Fitting a minibinder to an HPr family phosphocarrier protein

How can a pair of helices cover a surface that is part grease and part charge? The target, an HPr family phosphocarrier protein, presents a mostly helical site where methionine, leucine, isoleucine and alanine lie alongside arginines and a glutamate. A binder has to shield the nonpolar side chains from water while leaving the charged groups either solvated or paired.

Target sequence: MGILNSKTNSNSDPEDPNSNKVVREFVVGNKLGLHARPAAMFVRIANRYNSEIWVEKDGEEINGKSIMGLMLLAAGCGSRLKVTAIGPDARDAVGDLQELISRKFDEE

Starting minibinder, 78 residues: SEERIRELREQIRELDERIEGIYKRALYHIGIVKRSPKGSEAYNRARRQLERLAAEMDELFDEIDRLKEEIREIRRNQ

The predicted pose of the binder on its target:
């Protein structure tokens, strides 16, 4: 029995495919960090989704749909961010945010 | 028309400059928030200023989006 395999679809199994919560950690890669333009890009993507989006740096958590909140993180290059999305479209939201961050907010 | 598109792009550039100016003003308050005890009057006052500046930036980003949509509309009708 069980000839089906184990699992390991990239570790999303601990979060049940029907789970409404997705957590992912990122590193800010652009030289200027999370200033107004990257913060606005993040917020505009986040606001396309119904899920709550929370961002944490160094123990401080802010609303990822708030440009003021993102600027307050003062996340410079190399900062580690934990993004938590909660809602029916959380996986898609985190995927788009991951793509934005991996492109360094289209900056150096 | 190309002349109208050129006008819209100039308006967008001016809005971008205003957003950058607002961000520079926000940096002052960001500094206060980072140095002040959470919940202190200075902290709370600086956060309220940041909320006002963020709301102003949001309005300018919304206007930029409207101008970009107008450019797209003009191009669809050419």
């Amino acid at each position: 029995m069980g000839i089906l395999n184990s699992k390991t679809n990239s570790n999303s199994d601990p979060e049940d495919p029907n789970s409404n919560k997705v957590v992912r950690e990122f590193v800010v890669g652009n030289k200027l960090g999370l200033h107004a333009r990257p913060a606005a890009m993040f917020v505009r993507i986040a606001n396309r989704y119904n899920s709550e989006i929370w961002v944490e740096k160094d123990g401080e958590e802010i609303n990822g749909k708030s440009i003021m909140g993102l600027m307050l993180l003062a996340a410079g290059c190399g900062s580690r961010l934990k993004v938590t999305a909660i809602g029916p479209d959380a996986r898609d939201a985190v995927g788009d945010l991951q793509e934005l961050i991996s492109r360094k907010f289209d900056e150096e | 028309s190309e002349e109208r598109i050129r006008e819209l792009r100039e308006q967008i550039r001016e809005l971008d400059e205003r957003i950058e100016g607002i961000y520079k003003r926000a940096l002052y308050h960001i500094g206060i928030v980072k140095r002040s005890p959470k919940g202190s009057e200075a902290y709370n006052r600086a956060r309220r200023q940041l909320e006002r500046l963020a709301a102003e930036m949001d309005e300018l980003f919304d206007e930029i989006d409207r101008l970009k949509e107008e450019i797209r509309e003009i191009r669809r009708n050419q």

All structures and binding changes described here are computed, and none comes from a laboratory measurement. Each mutant is made from the best design so far, called the incumbent, and compared with it. Substitutions always refer to the binder.

After R47W, does the binder hold the target more or less avidly?

Prediction: Less avidly, it seems. R47, on helix 2, lies against target M68, whereas the tryptophan mutant cannot be placed on the target with confidence. A rigid ring may fit poorly where a flexible chain sat, but there are no reliable contacts to confirm this. R47 stays.

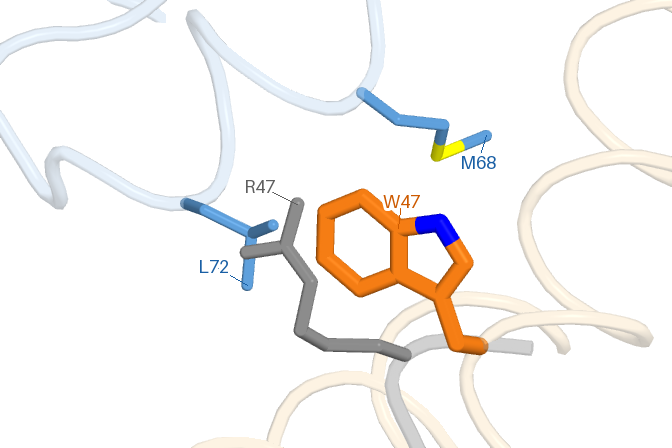
R47W beside target M68 and L72, with the old side chain gray, the new one orange and target residues blue. Here and below, any dashes link polar atoms that lie close in one sampled model; only those that persist from model to model count as bonds in the text.

How, does E20D change binding?

Prediction: It boosts binding. E20, on helix 1, has no steady partner on the target, but aspartate forms a salt bridge with target R37. The charge is the same, so the shorter chain probably positions it better. E20D joins the incumbent.

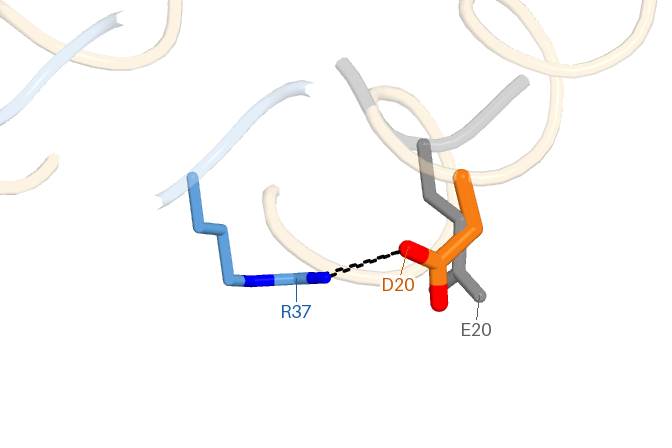
E20D with target R37.

If we make M57V, do we lose affinity?

Prediction: No, we gain a great deal. On helix 2, methionine rests on target M71, while valine meets target A36. Nearby, binder A54 and D58 gain contact with target I67, and binder F61 trades target A36 for M41. The compact side chain plausibly lets the helix settle more snugly. M57V is carried forward.

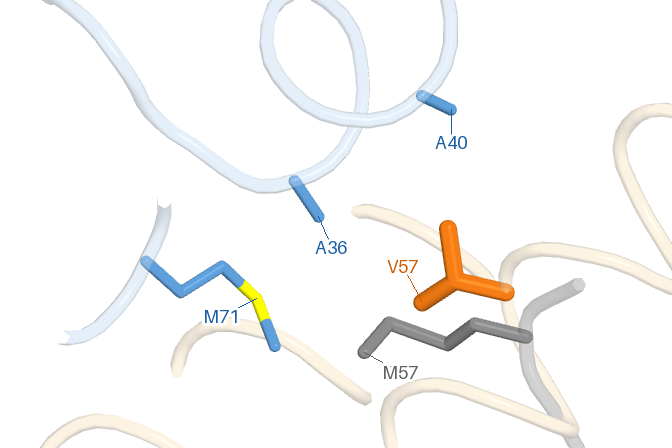
M57V among target A36, A40 and M71.

Does V33L do anything to binding at all?

Prediction: Yes, it weakens it sharply. V33, on helix 1, sits against target L72. Leucine, though larger, only grazes that residue, and binder V57 loses its contact with target A36. Leucine branches farther from the backbone, a shape that may suit this spot poorly. The incumbent keeps V33.

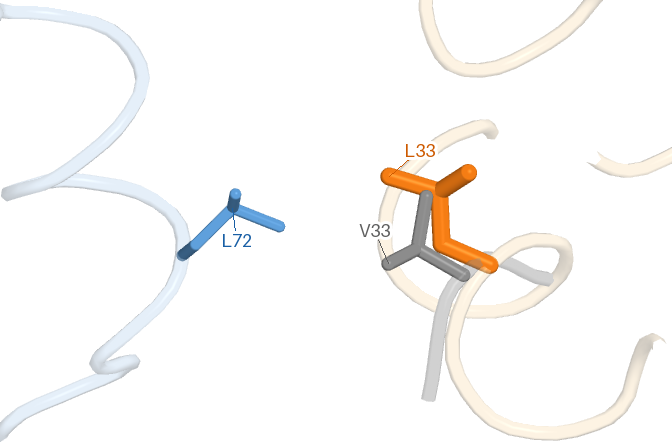
V33L with target L72.

Is the E14G mutant worse at binding than the incumbent?

Prediction: No, it is about equivalent. Neither glutamate nor glycine at this helix 1 position makes steady contact with the target. Glycine generally destabilizes helices, but no cost shows here. With no gain either, E14 remains.

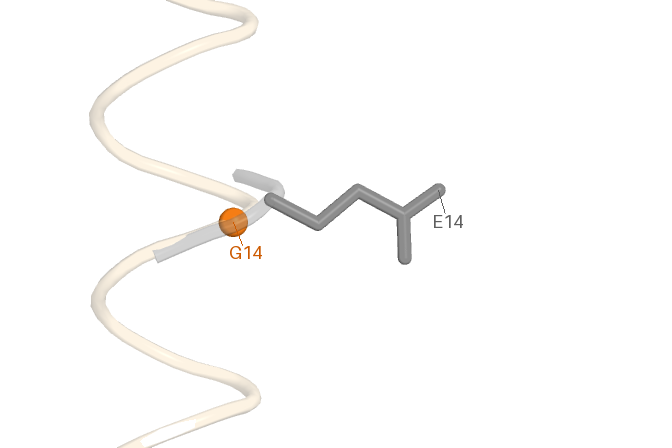
E14G, with no target residue close enough to be drawn.

With Y23N, is the target bound more or less avidly?

Prediction: Apparently neither; binding looks unchanged. The tyrosine on helix 1 covers target H35, A36 and M71. Asparagine instead hydrogen-bonds to the backbone of target A36 and R37, and that arginine also gains a backbone hydrogen bond with binder D16 and contact with binder I19. The new interactions seem to offset the lost ring. Y23 is retained.

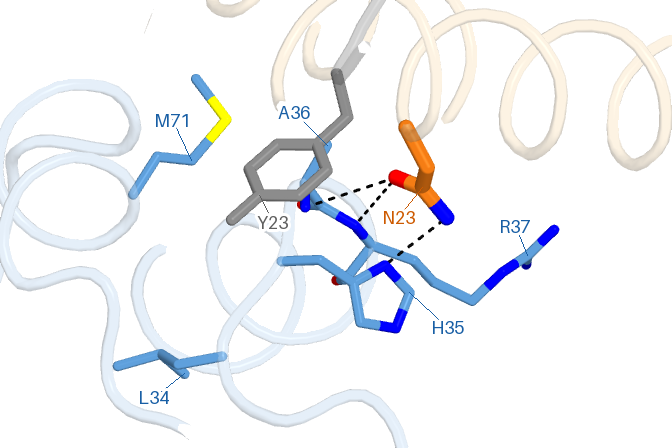
Y23N among target L34, H35, A36, R37 and M71.

In brief, what does D65L do to binding?

Prediction: It improves it. D65, on helix 2, forms a salt bridge with target R44, and leucine lies against the same residue. Arginine has a hydrocarbon stem as well as a charged tip, and nonpolar contact may be worth more here because binder D62 already offers a countercharge. The incumbent now carries E20D, M57V and D65L.

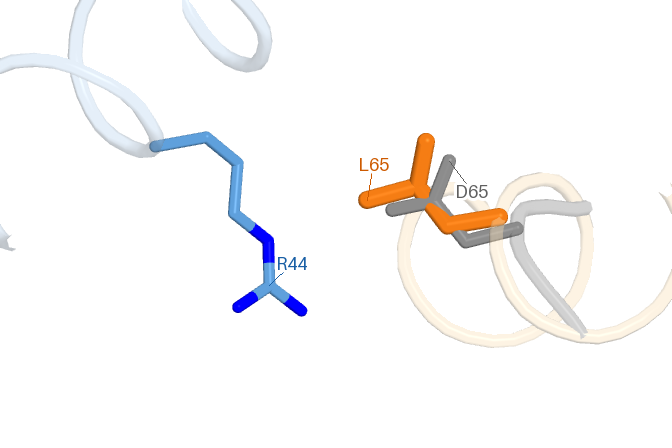
D65L with target R44.

Does making R47Y cost us affinity?

Prediction: Yes, affinity falls. In this incumbent, R47 only brushes target M68 and L72, while tyrosine makes fuller contact with M68. The contacts do not explain the loss, although both aromatic replacements tried here fare worse than arginine. R47 stays.

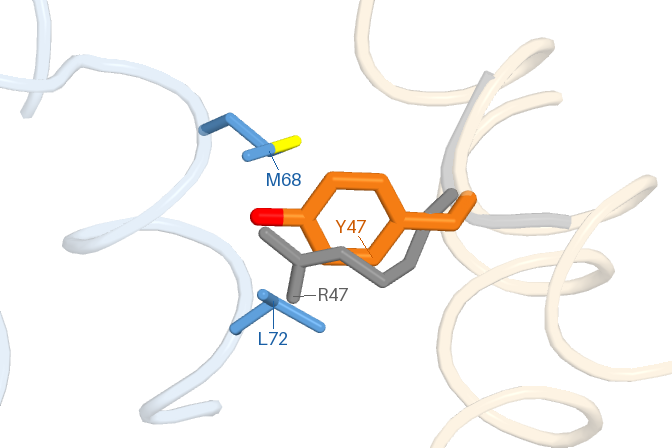
R47Y beside target M68 and L72.

Does D62G have any effect on binding?

Prediction: Not really, it is neutral. The salt bridge from helix 2 to target R44 disappears, and glycine scarcely reaches that residue. The charge pair therefore seems dispensable, at least with binder L65 in place. The incumbent keeps D62.

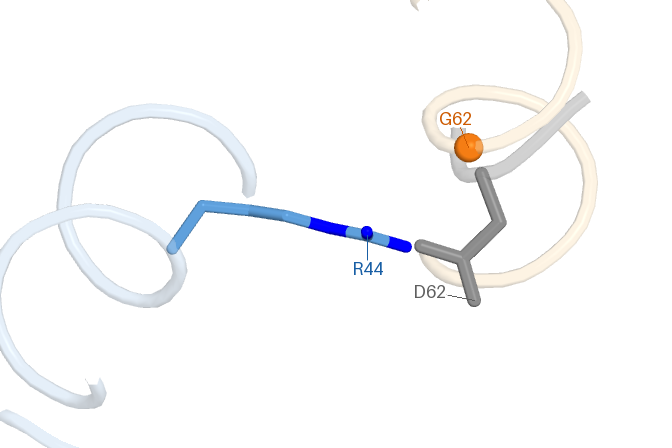
D62G with target R44.

Is the F61V mutant a poorer binder than the incumbent?

Prediction: Yes, far poorer. F61, on helix 2, spans target A40, M41 and R44. Valine touches target R37 and A40 instead, and binder L65 comes away from target R44. New packing of binder R47 with target M68 and binder D62 with target R44 apparently cannot replace the ring's coverage. F61 stays.

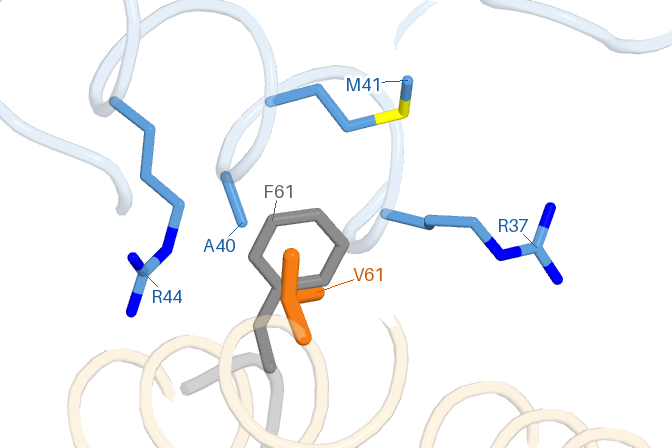
F61V among target R37, A40, M41 and R44.

After V33I, is binding tighter or looser?

Prediction: Apparently neither. Isoleucine preserves valine's contact with target L72, and binder R47 settles against target M68. Valine and isoleucine both branch at the beta carbon and leucine does not, which suggests that shape matters more than size here. The substitution is not adopted.

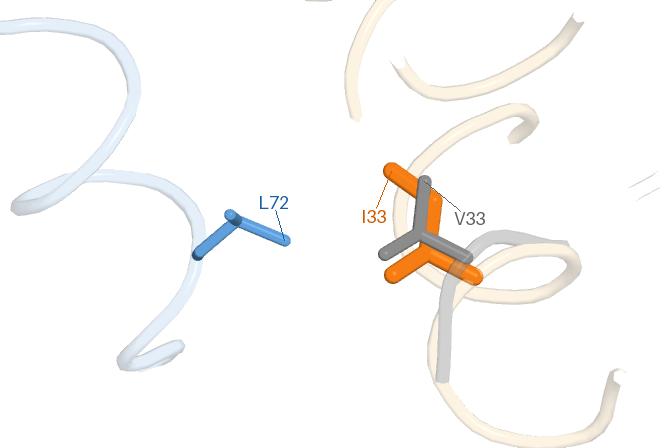
V33I with target L72.

How does L50A change binding?

Prediction: It erodes binding badly. L50, on helix 2, bridges target M68 and L72. Alanine hardly reaches M68, and binder I19 also loses contact with target A36. Cutting the side chain back to a methyl group probably leaves a gap in the nonpolar interface. L50 is retained.

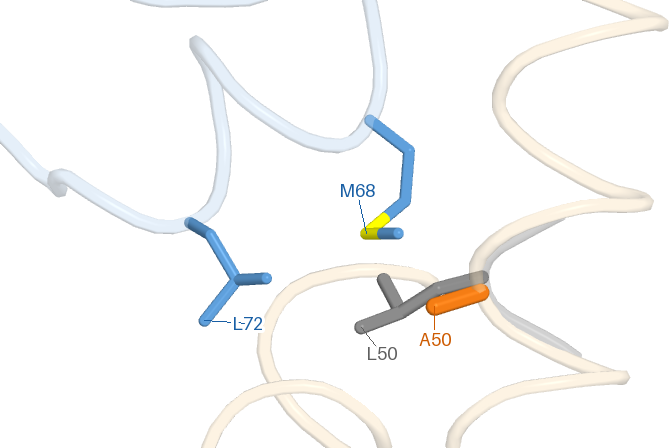
L50A beside target M68 and L72.

If we make I19L, does affinity drop?

Prediction: No, affinity is kept. On helix 1, isoleucine touches target A36, whereas leucine leans on target R37. Binder K68 also comes near R37, bringing two positive charges together, but the changes appear to be minor or to cancel. I19 remains.

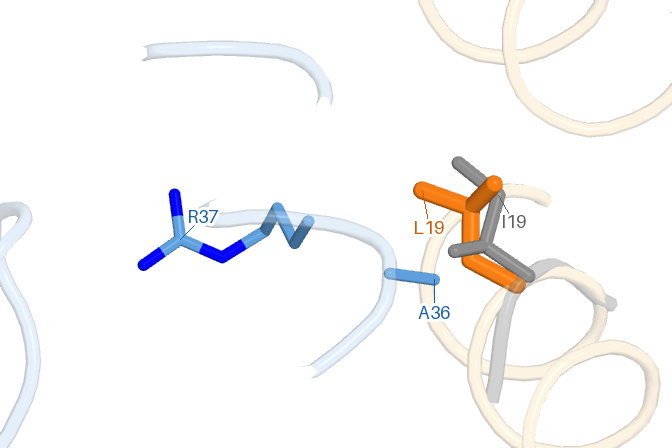
I19L beside target A36 and R37.

Does A54L make any difference to binding?

Prediction: Yes, it weakens it greatly. A54, on helix 2, nestles against target I67 and M68, and the leucine mutant has no reliably modelled binding arrangement. A likely reason is that a space suited to a methyl group cannot take leucine. The incumbent keeps A54.

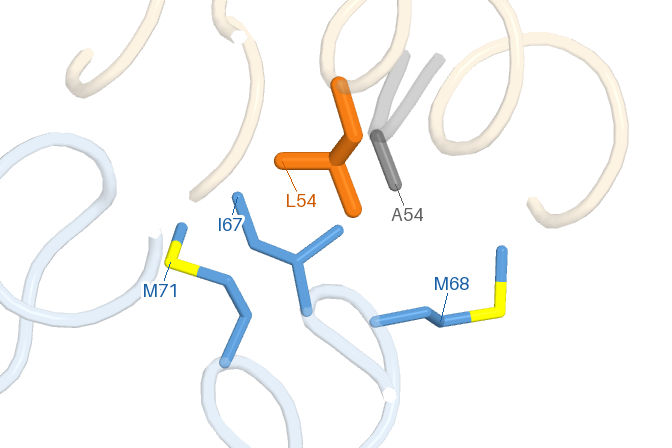
A54L among target I67, M68 and M71.

Does the F61W mutant bind worse than the incumbent?

Prediction: Yes, much worse. Tryptophan keeps phenylalanine's contacts with target A40, M41 and R44 and adds R37, so the contacts alone do not explain the loss. Since valine also fares badly, this patch seems to need phenylalanine's particular size and shape. F61 stays.

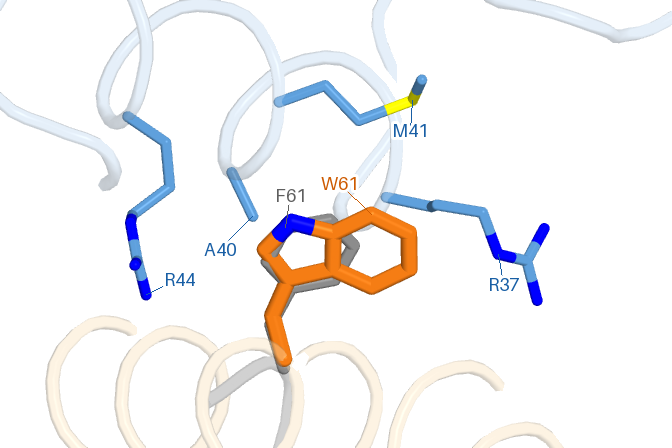
F61W among target R37, A40, M41 and R44.

After K34D, does the binder grip the target more or less avidly?

Prediction: Far less avidly, it seems. K34, on helix 1, forms a salt bridge with target E60 and a hydrogen bond to the backbone of target L72. With aspartate, the binder's placement becomes uncertain. A short, negative side chain would be expected to repel E60 and could not donate that hydrogen bond. K34 is retained.

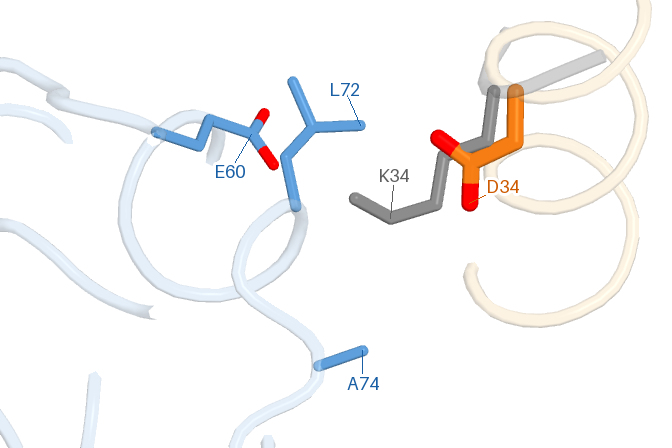
K34D laid onto the incumbent's pose, with target E60, L72 and A74.

The best design overall carries E20D, M57V and D65L. Its interface is modelled with confidence, and it is predicted to bind far better than the starting design.

Final sequence: SEERIRELREQIRELDERIDGIYKRALYHIGIVKRSPKGSEAYNRARRQLERLAAEVDELFDEILRLKEEIREIRRNQ

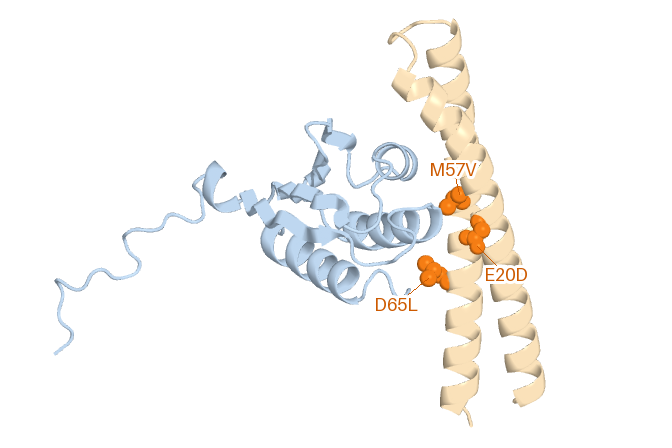
The whole final complex, with the target pale blue, the binder pale orange and the side chains from E20D, M57V and D65L as orange spheres.

What does this target want from a binder? The predictions favor a closely fitted nonpolar face on helix 2: leucine at 50 across target M68 and L72, a small alanine at 54 against target I67 and M68, a compact valine at 57 by target A36 and I67, and phenylalanine at 61 over target A40, M41 and R44. On helix 1, they favor beta-branched valine or isoleucine at 33, facing target L72.

Around that core, they favor lysine at binder position 34 for target E60 and aspartate at 20 for target R37, while leucine at 65 serves target R44 better than aspartate does. Binder positions 14, 19, 23 and 62 each tolerate the one substitution tried. The predictions argue against aromatic rings at 47, leucine at 33, charge reversal at 34, trimming 50, enlarging 54, and either shrinking or enlarging the side chain at 61.